A conserved serine, on which bacterial acyl carrier protein bears the arm that holds its cargo, is the landmark of this target site. The binder is a 72-residue minibinder that lays two helices against the surface around it.

Target sequence: MNSIQNDVRNFVAENFLFGEDPASLHNDDSFLETGIIDSTGVLELVAFIEDHYDVAVDDDELVPENLDSIDRLITFIESKLKELA

Starting binder: SPAERLRRQRKYLRLLIALKEYLQEILEEIESREGGSIEKAERIRRQIAETGELIEAAARELARLEANHEAQ

A model of the two together, with the target as the first chain:
């Protein structure tokens, strides 16, 4: 739980925040609406999830409900990892 | 290998189509709000257009890969 949030926040901060204060990103902020991540960045985020957690993200799972905030990512990653258990 | 490249290209095209739908859903949410940001909506529209261009290019590349595969 905490490790997934740390993983995701670190990835977002290192790749998209460019020196901005990571605490300014709230867990429910929309990545695309705020502009923190653009459309190409969504594909990079998917690649990160697949590589870091060794899971597959299918095309029908590429939806804002799964990917467009820290909270949505945590829930989605947890569900994918539970499928492997 | 040629078979692996073909499979990856098909997956890429599917992901781009899903990404375009993803962006359209974000745009719809922005535009449904009273006082929704014109700047944010315009930015998302540009990304939708860019993704549409990527879809066209990916479809042309897939057609080339499929034609080469059938010729073998």
């Amino acid at each position: 739980m905490n490790s997934i949030q740390n993983d995701v926040r670190n990835f977002v901060a290192e790749n998209f925040l460019f020196g901005e204060d990571p605490a300014s990103l709230h867990n429910d902020d929309s990545f695309l609406e705020t502009g923190i991540i653009d459309s190409t960045g969504v594909l990079e985020l998917v690649a990160f999830i697949e590589d870091h957690y060794d899971v597959a993200v299918d095309d029908d799972e590429l939806v804002p409900e799964n990917l467009d905030s820290i909270d949505r990512l945590i829930t989605f990653i947890e569900s994918k990892l539970k499928e492997l258990a | 290998s040629p078979a692996e490249r073909l499979r990856r290209q098909r997956k890429y095209l599917r992901l781009l189509i899903a990404l375009k739908e993803y962006l359209q859903e974000i745009l719809e949410e922005i535009e449904s709000r009273e006082g929704g940001s014109i700047e944010k909506a315009e930015r998302i529209r540009r990304q939708i257009a860019e993704t549409g261009e990527l879809i066209e290019a990916a479809a042309r590349e897939l057609a080339r890969l499929e034609a080469n595969h059938e010729a073998q």

Every structure and outcome here is computed rather than measured, with binding predicted from a model's rating of the interface. Each mutant is compared with the template, the best design so far.

## Mutant 1

Q: Binder Tyr22, on helix 1, lies against a hydrophobic patch of target Leu32, Val42, Leu62, Val63, Pro64 and Leu67. What does Tyr22→Lys do?

A: It is predicted to be neutral, so the template stays. Lysine keeps only Leu32 and Pro64, but new contacts elsewhere, including binder Leu15 with target Leu43, may compensate.

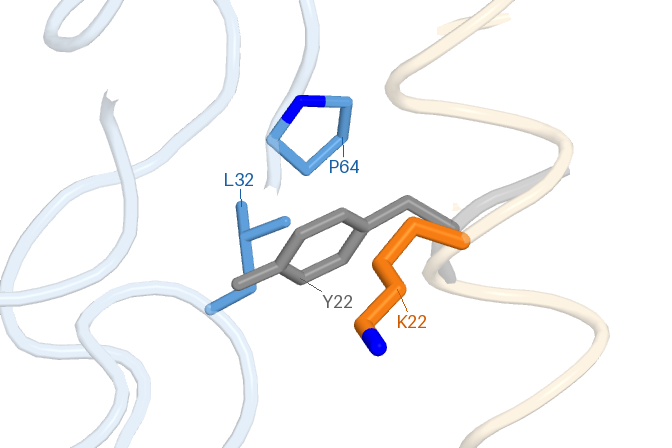
Tyr22→Lys near target Leu32 and Pro64, with the old binder overlaid on the new pose (old side chain gray, new orange, target residues blue). The close-ups each come from a single predicted structure, whose polar contacts are dashed; the text follows the consensus of the predictions, so the two can differ.

## Mutant 2

Q: On binder helix 2, Arg43 hydrogen-bonds to the backbone of target Leu32 and Glu33, while Ile44 rests against that leucine. How does Arg43→Leu/Ile44→Met fare?

A: It comes out behind in the prediction. Leu43 only grazes target Gly35, and Met44 hardly reaches Leu32. Leucine's side chain cannot form hydrogen bonds, a plausible cost, though either mutation could be responsible.

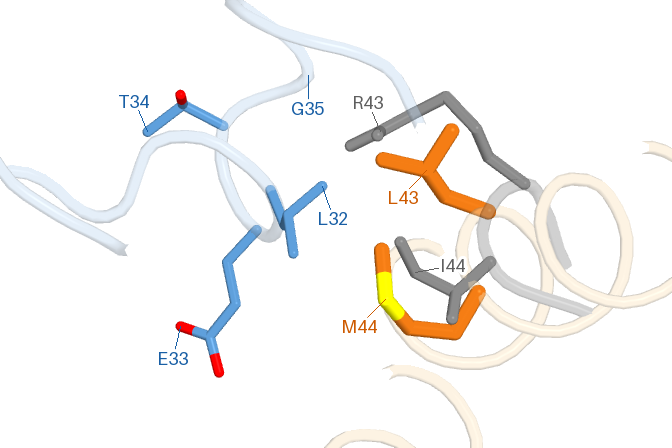
Arg43→Leu/Ile44→Met beside target Leu32, Glu33 and Gly35.

## Mutant 3

Q: On binder helix 1, Leu15 brushes target Asp59 and Leu62, and Leu19 nestles among target Ser39, Val42, Leu43 and Leu62. What follows from Leu15→Arg/Leu19→Lys?

A: The pair is predicted to impair binding severely, and no reliable pose emerges. Burying a charge at position 19 is a likely, but unisolated, cause.

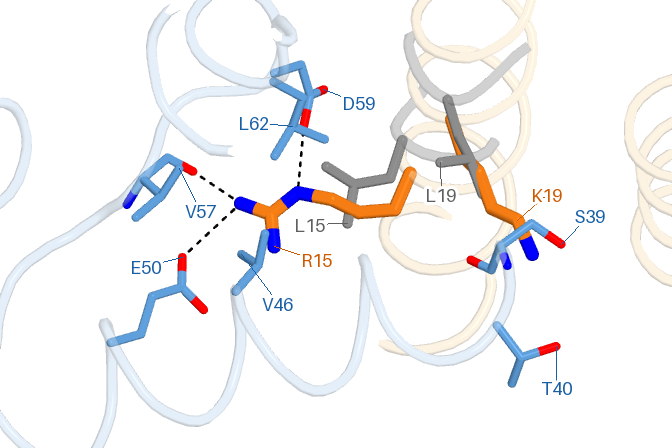
Leu15→Arg/Leu19→Lys with target Ser39, Val46, Asp59 and Leu62.

## Mutant 4

Q: Binder Ala18, on helix 1, touches target Asp59 and Leu62, and binder Tyr22 covers the hydrophobic patch. What about Ala18→Phe/Tyr22→Lys?

A: This mutant is inferior by the score. Phe18 meets target Val63 and Pro64, while Lys22 retains Leu32 and Pro64. Since the lysine alone is neutral, the added bulk at 18 is the probable culprit.

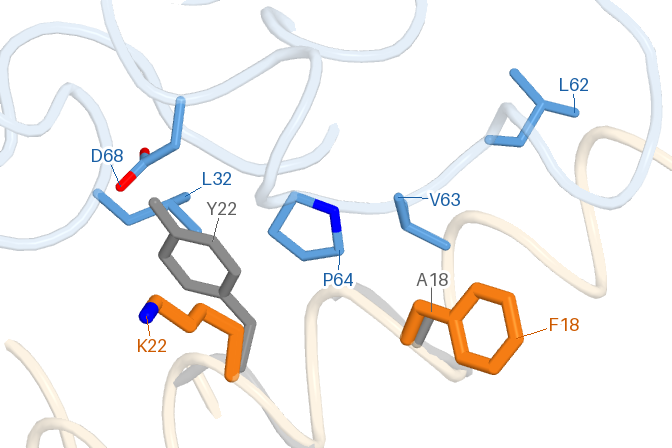
Ala18→Phe/Tyr22→Lys near target Leu32, Val63 and Pro64, with the old binder overlaid on the new pose.

## Mutant 5

Q: Tyr22→Phe removes the hydroxyl from the binder ring on the hydrophobic patch. Does that matter?

A: It is predicted to improve binding, and this becomes the template. Phenylalanine touches the same target residues, so the gain may come from keeping the ring without holding a polar group against nonpolar surface.

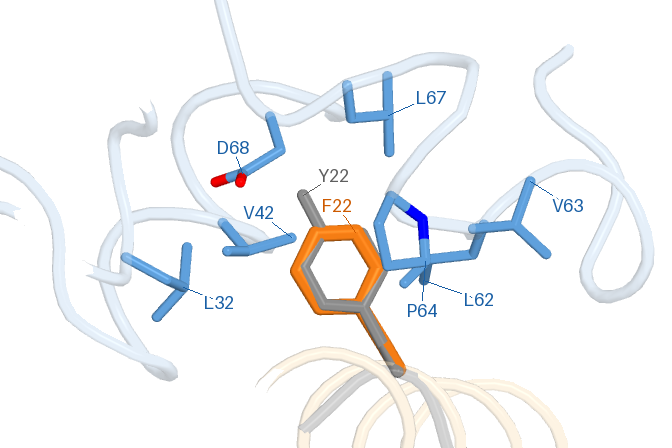
Tyr22→Phe among target Leu32, Val42, Leu62, Pro64 and Leu67.

## Mutant 6

Q: Binder Gln47, on helix 2, contacts target Asp38 and hydrogen-bonds to the backbone of Ser39, the landmark serine. What does Gln47→Asp do?

A: The prediction hardly moves, and the template stands. Asp47 sits against Ser39 without the hydrogen bond, suggesting that this bond is dispensable.

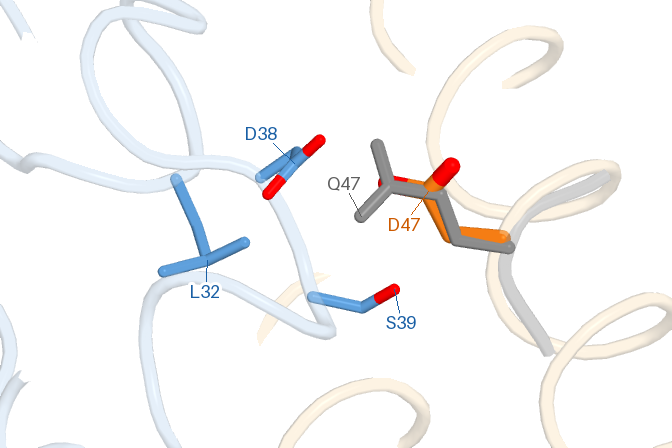
Gln47→Asp beside target Leu32, Asp38 and Ser39.

## Mutant 7

Q: Binder Leu23, on helix 1, touches target Leu32 and Ser39, and binder Gln47 meets Asp38 and Ser39. How does Leu23→Asn/Gln47→Leu fare?

A: It is expected to hurt greatly, and the binder cannot be placed with confidence. Swapping polar and nonpolar character may mismatch either position with its surroundings.

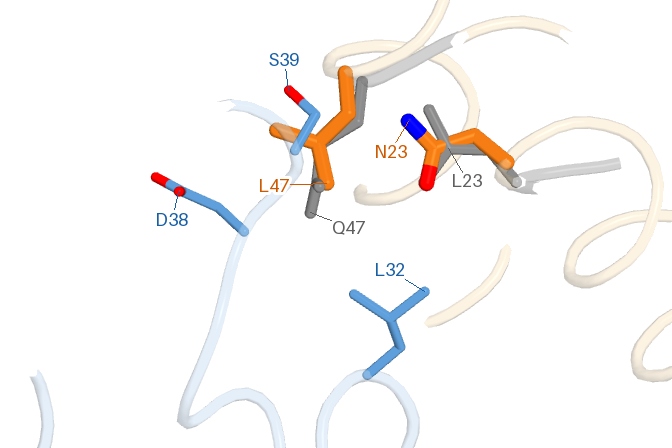
Leu23→Asn/Gln47→Leu with target Leu32, Asp38 and Ser39.

## Mutant 8

Q: Binder Phe22 spans the hydrophobic patch, and binder Ile44 leans on target Leu32. What comes of Phe22→Val/Ile44→Leu?

A: The pair is predicted to be deleterious. Val22 reaches only target Pro64, and Leu44 just skims Leu32. Valine is probably too short for the patch, although Leu44 may share the blame.

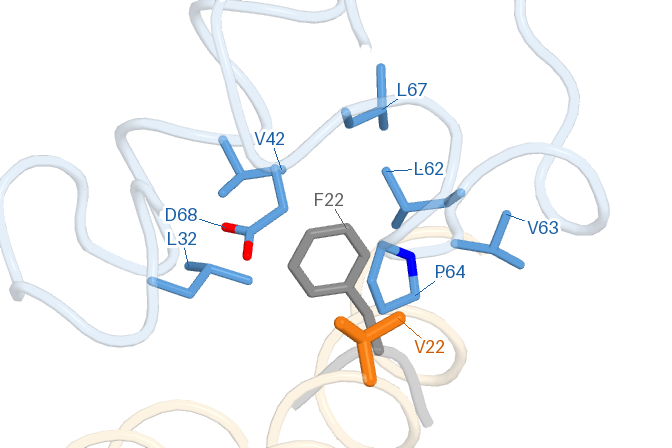
Phe22→Val facing target Leu32, Val42, Leu62 and Pro64.

## Mutant 9

Q: Binder Ile26, on helix 1, contacts target Leu32, Pro64 and Asp68. What happens with the isomer swap Ile26→Leu?

A: It falls far behind in the prediction. Leu26 keeps only Leu32, while binder Phe22 loses target Leu62 and Leu67. Isoleucine's branching near the backbone may help seat this whole stretch of helix.

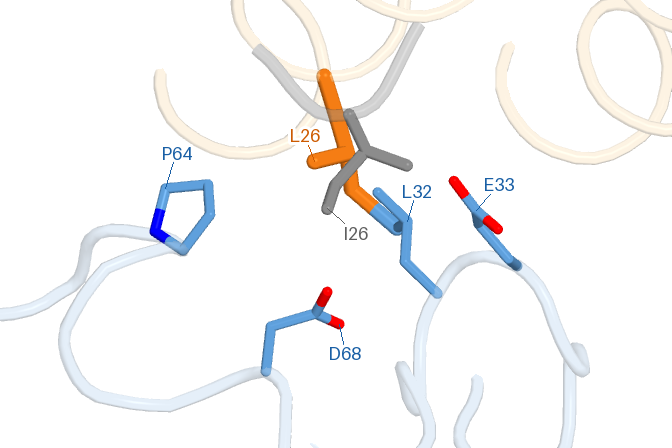
Ile26→Leu near target Leu32, Pro64 and Asp68.

## Mutant 10

Q: Binder Leu23 touches target Leu32 and Ser39, and binder Arg43 bonds to the backbone of Leu32 and Glu33. What does Leu23→Asn/Arg43→Lys do?

A: Predicted binding suffers sharply, with no dependable pose. Both mutants containing Asn23 fare badly, hinting that the position needs a nonpolar residue, but lysine may also fail to reproduce arginine's hydrogen bonds.

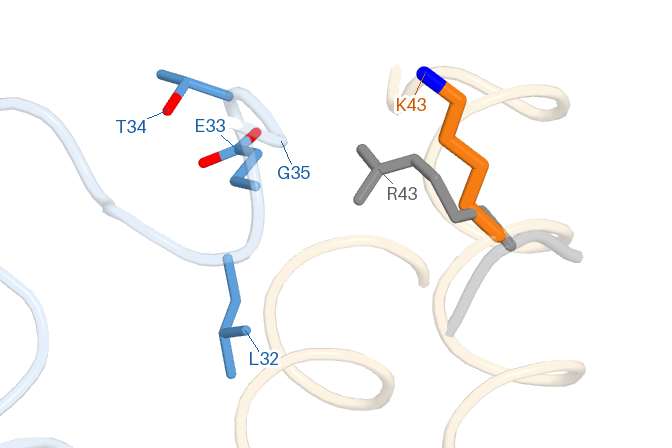
Arg43→Lys beside target Leu32, Glu33 and Gly35.

## Mutant 11

Q: Binder Lys11, on helix 1, forms a salt bridge with target Glu50, as the binder's loop residue Arg33 does with target Glu33. How does Lys11→His/Arg33→Lys compare?

A: It is level by the score and is not kept. His11 merely brushes target Asp59. Lys33 preserves its bridge and binder Lys40 adds another to Glu33, perhaps offsetting the lost one.

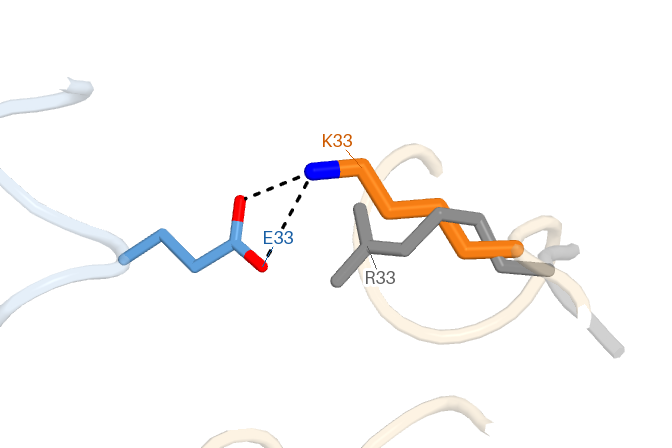
Arg33→Lys opposite target Glu33.

## Mutant 12

Q: Binder Arg14, on helix 1, forms a salt bridge with target Asp59, and binder Ile44 touches target Leu32. What about Arg14→Lys/Ile44→Tyr?

A: It is predicted to be strongly deleterious, leaving the binder's placement uncertain. Lysine's shorter reach or tyrosine's bulk could be responsible, but there are no trustworthy contacts to tell which.

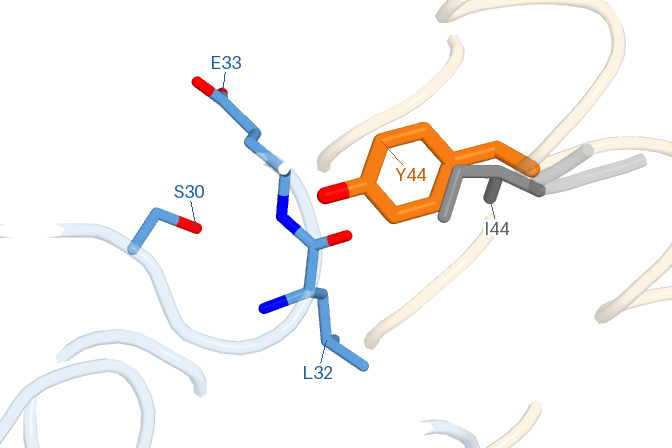
Ile44→Tyr with target Ser30, Leu32 and Glu33.

## Mutant 13

Q: Binder Leu15 now rests on target Asp59, and binder Leu23 on target Leu32 and Ser39. What follows from Leu15→Met/Leu23→Val?

A: The pair comes out ahead in the prediction and becomes the template. Met15 contacts both Asp59 and Leu62, while Val23 only grazes Ser39. Binder Phe22 gains target Asp68, and binder Lys40 bridges to Glu33. Flexible methionine or smaller valine may let the helix settle better; neither is tested alone.

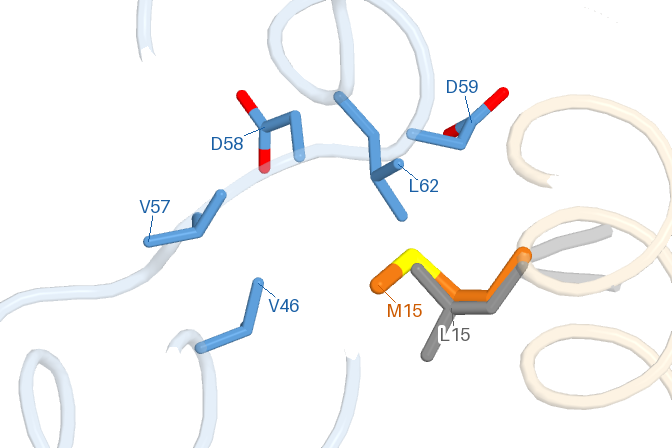
Leu15→Met near target Val46, Asp59 and Leu62.

## Mutant 14

Q: In this template, binder Lys11 makes only glancing contact with target Val57. What does Lys11→Tyr do?

A: It is predicted to be neutral and is not carried forward. Tyr11 hydrogen-bonds to the Val57 backbone, but at the interface's edge this may simply replace a bond to water.

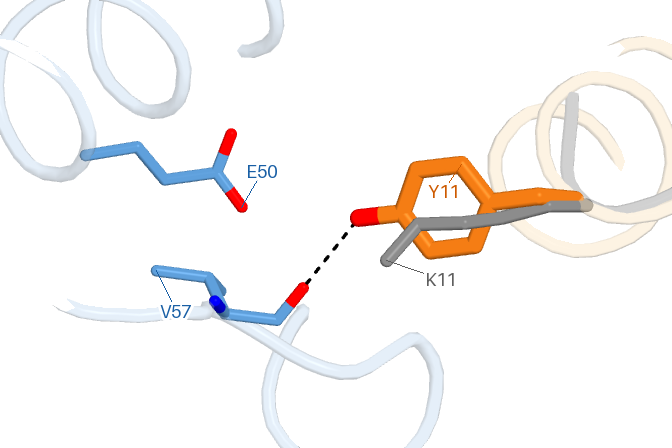
Lys11→Tyr beside target Glu50 and Val57.

## Mutant 15

Q: Binder Ala18 sits against target Asp59. How does Ala18→Phe fare alone?

A: It is far inferior by the score. The ring contacts Asp59 and Leu62, and binder Gln47 and Thr51 gain hydrogen bonds to target Ser39. However, binder Arg14 and Met15 lose their packing, suggesting that the ring crowds its neighbours off the target.

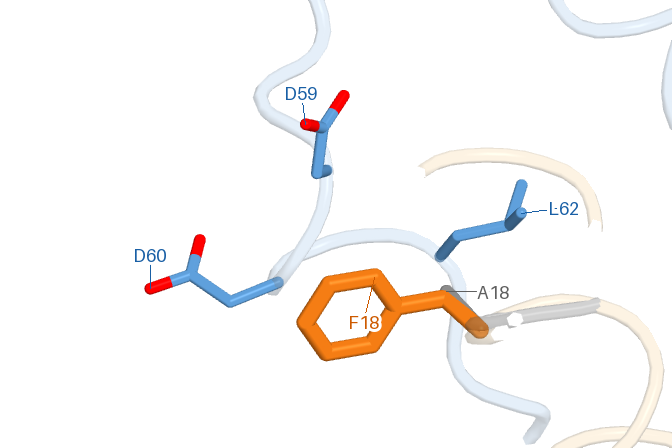
Ala18→Phe against target Asp59, Asp60 and Leu62.

## Mutant 16

Q: Binder Ile30, on helix 1, touches target Glu33, and binder Gln47 meets target Asp38 and Ser39. What comes of Ile30→Lys/Gln47→Tyr?

A: A large loss of binding is predicted. Tyr47 lies against Leu32, Asp38 and Ser39, while Lys30 scarcely reaches Glu33. Binder Lys40 lets go of Glu33 and binder Arg43 loses its bond to Leu32, so the pair probably disturbs this polar network.

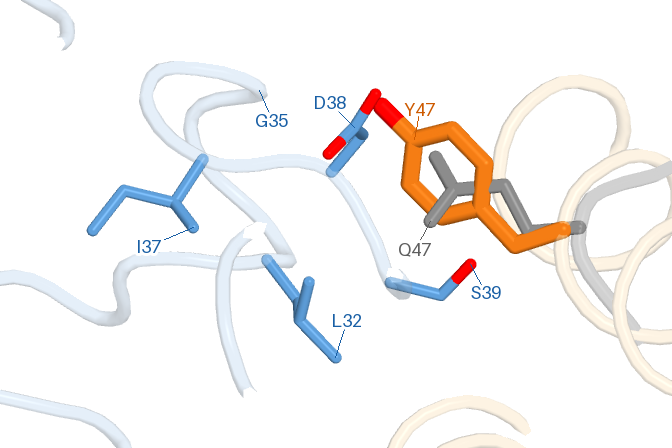
Gln47→Tyr among target Leu32, Asp38 and Ser39.

## Mutant 17

Q: Binder Phe22 covers the hydrophobic patch and reaches target Asp68. What does Phe22→Lys do?

A: It is expected to hurt badly, and no credible pose results. Lysine is neutral in place of the starting tyrosine, so this template may depend more on the ring, or be less able to compensate elsewhere.

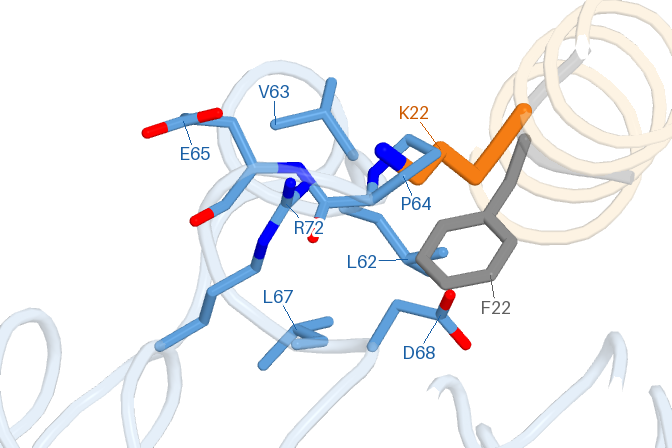
Phe22→Lys overlaid on the earlier design's pose, near target Leu62, Pro64, Leu67 and Asp68.

## What the target wants

The best design is mutant 13, which carries Leu15→Met/Tyr22→Phe/Leu23→Val and is predicted to bind far better than the start.

Final binder: SPAERLRRQRKYLRMLIALKEFVQEILEEIESREGGSIEKAERIRRQIAETGELIEAAARELARLEANHEAQ

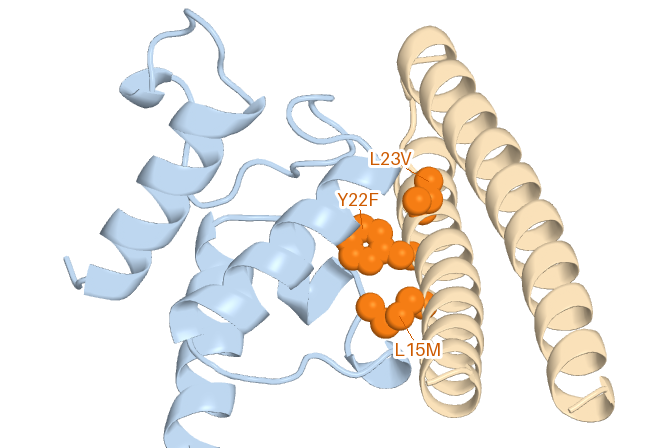
The final complex, with the target pale blue, the binder pale orange and side chains that differ from the start as orange spheres.

The predictions favor a nonpolar face on binder helix 1, with phenylalanine at 22 across the target's hydrophobic patch and isoleucine at 26 against target Leu32 and Pro64. Binder Leu19 extends this face toward target Val42 and Leu43, and position 18 is best kept small. Met15 and Val23 are favored as a pair.

Polar contacts flank this core in the best model: binder Arg14 pairs with target Asp59, binder Arg33 and Lys40 with target Glu33, and binder Arg43 with the backbone of target Leu32 and Glu33. Binder position 11 tolerates change, as do 33 to lysine and 47 to aspartate.

The predictions argue against bulk at 18, leucine at 26 and giving up the phenylalanine at 22. Positive charges at 15 and 19, asparagine at 23, leucine or tyrosine at 47, and replacements at 14, 30, 43 and 44 also look risky, though that evidence comes only from paired mutations.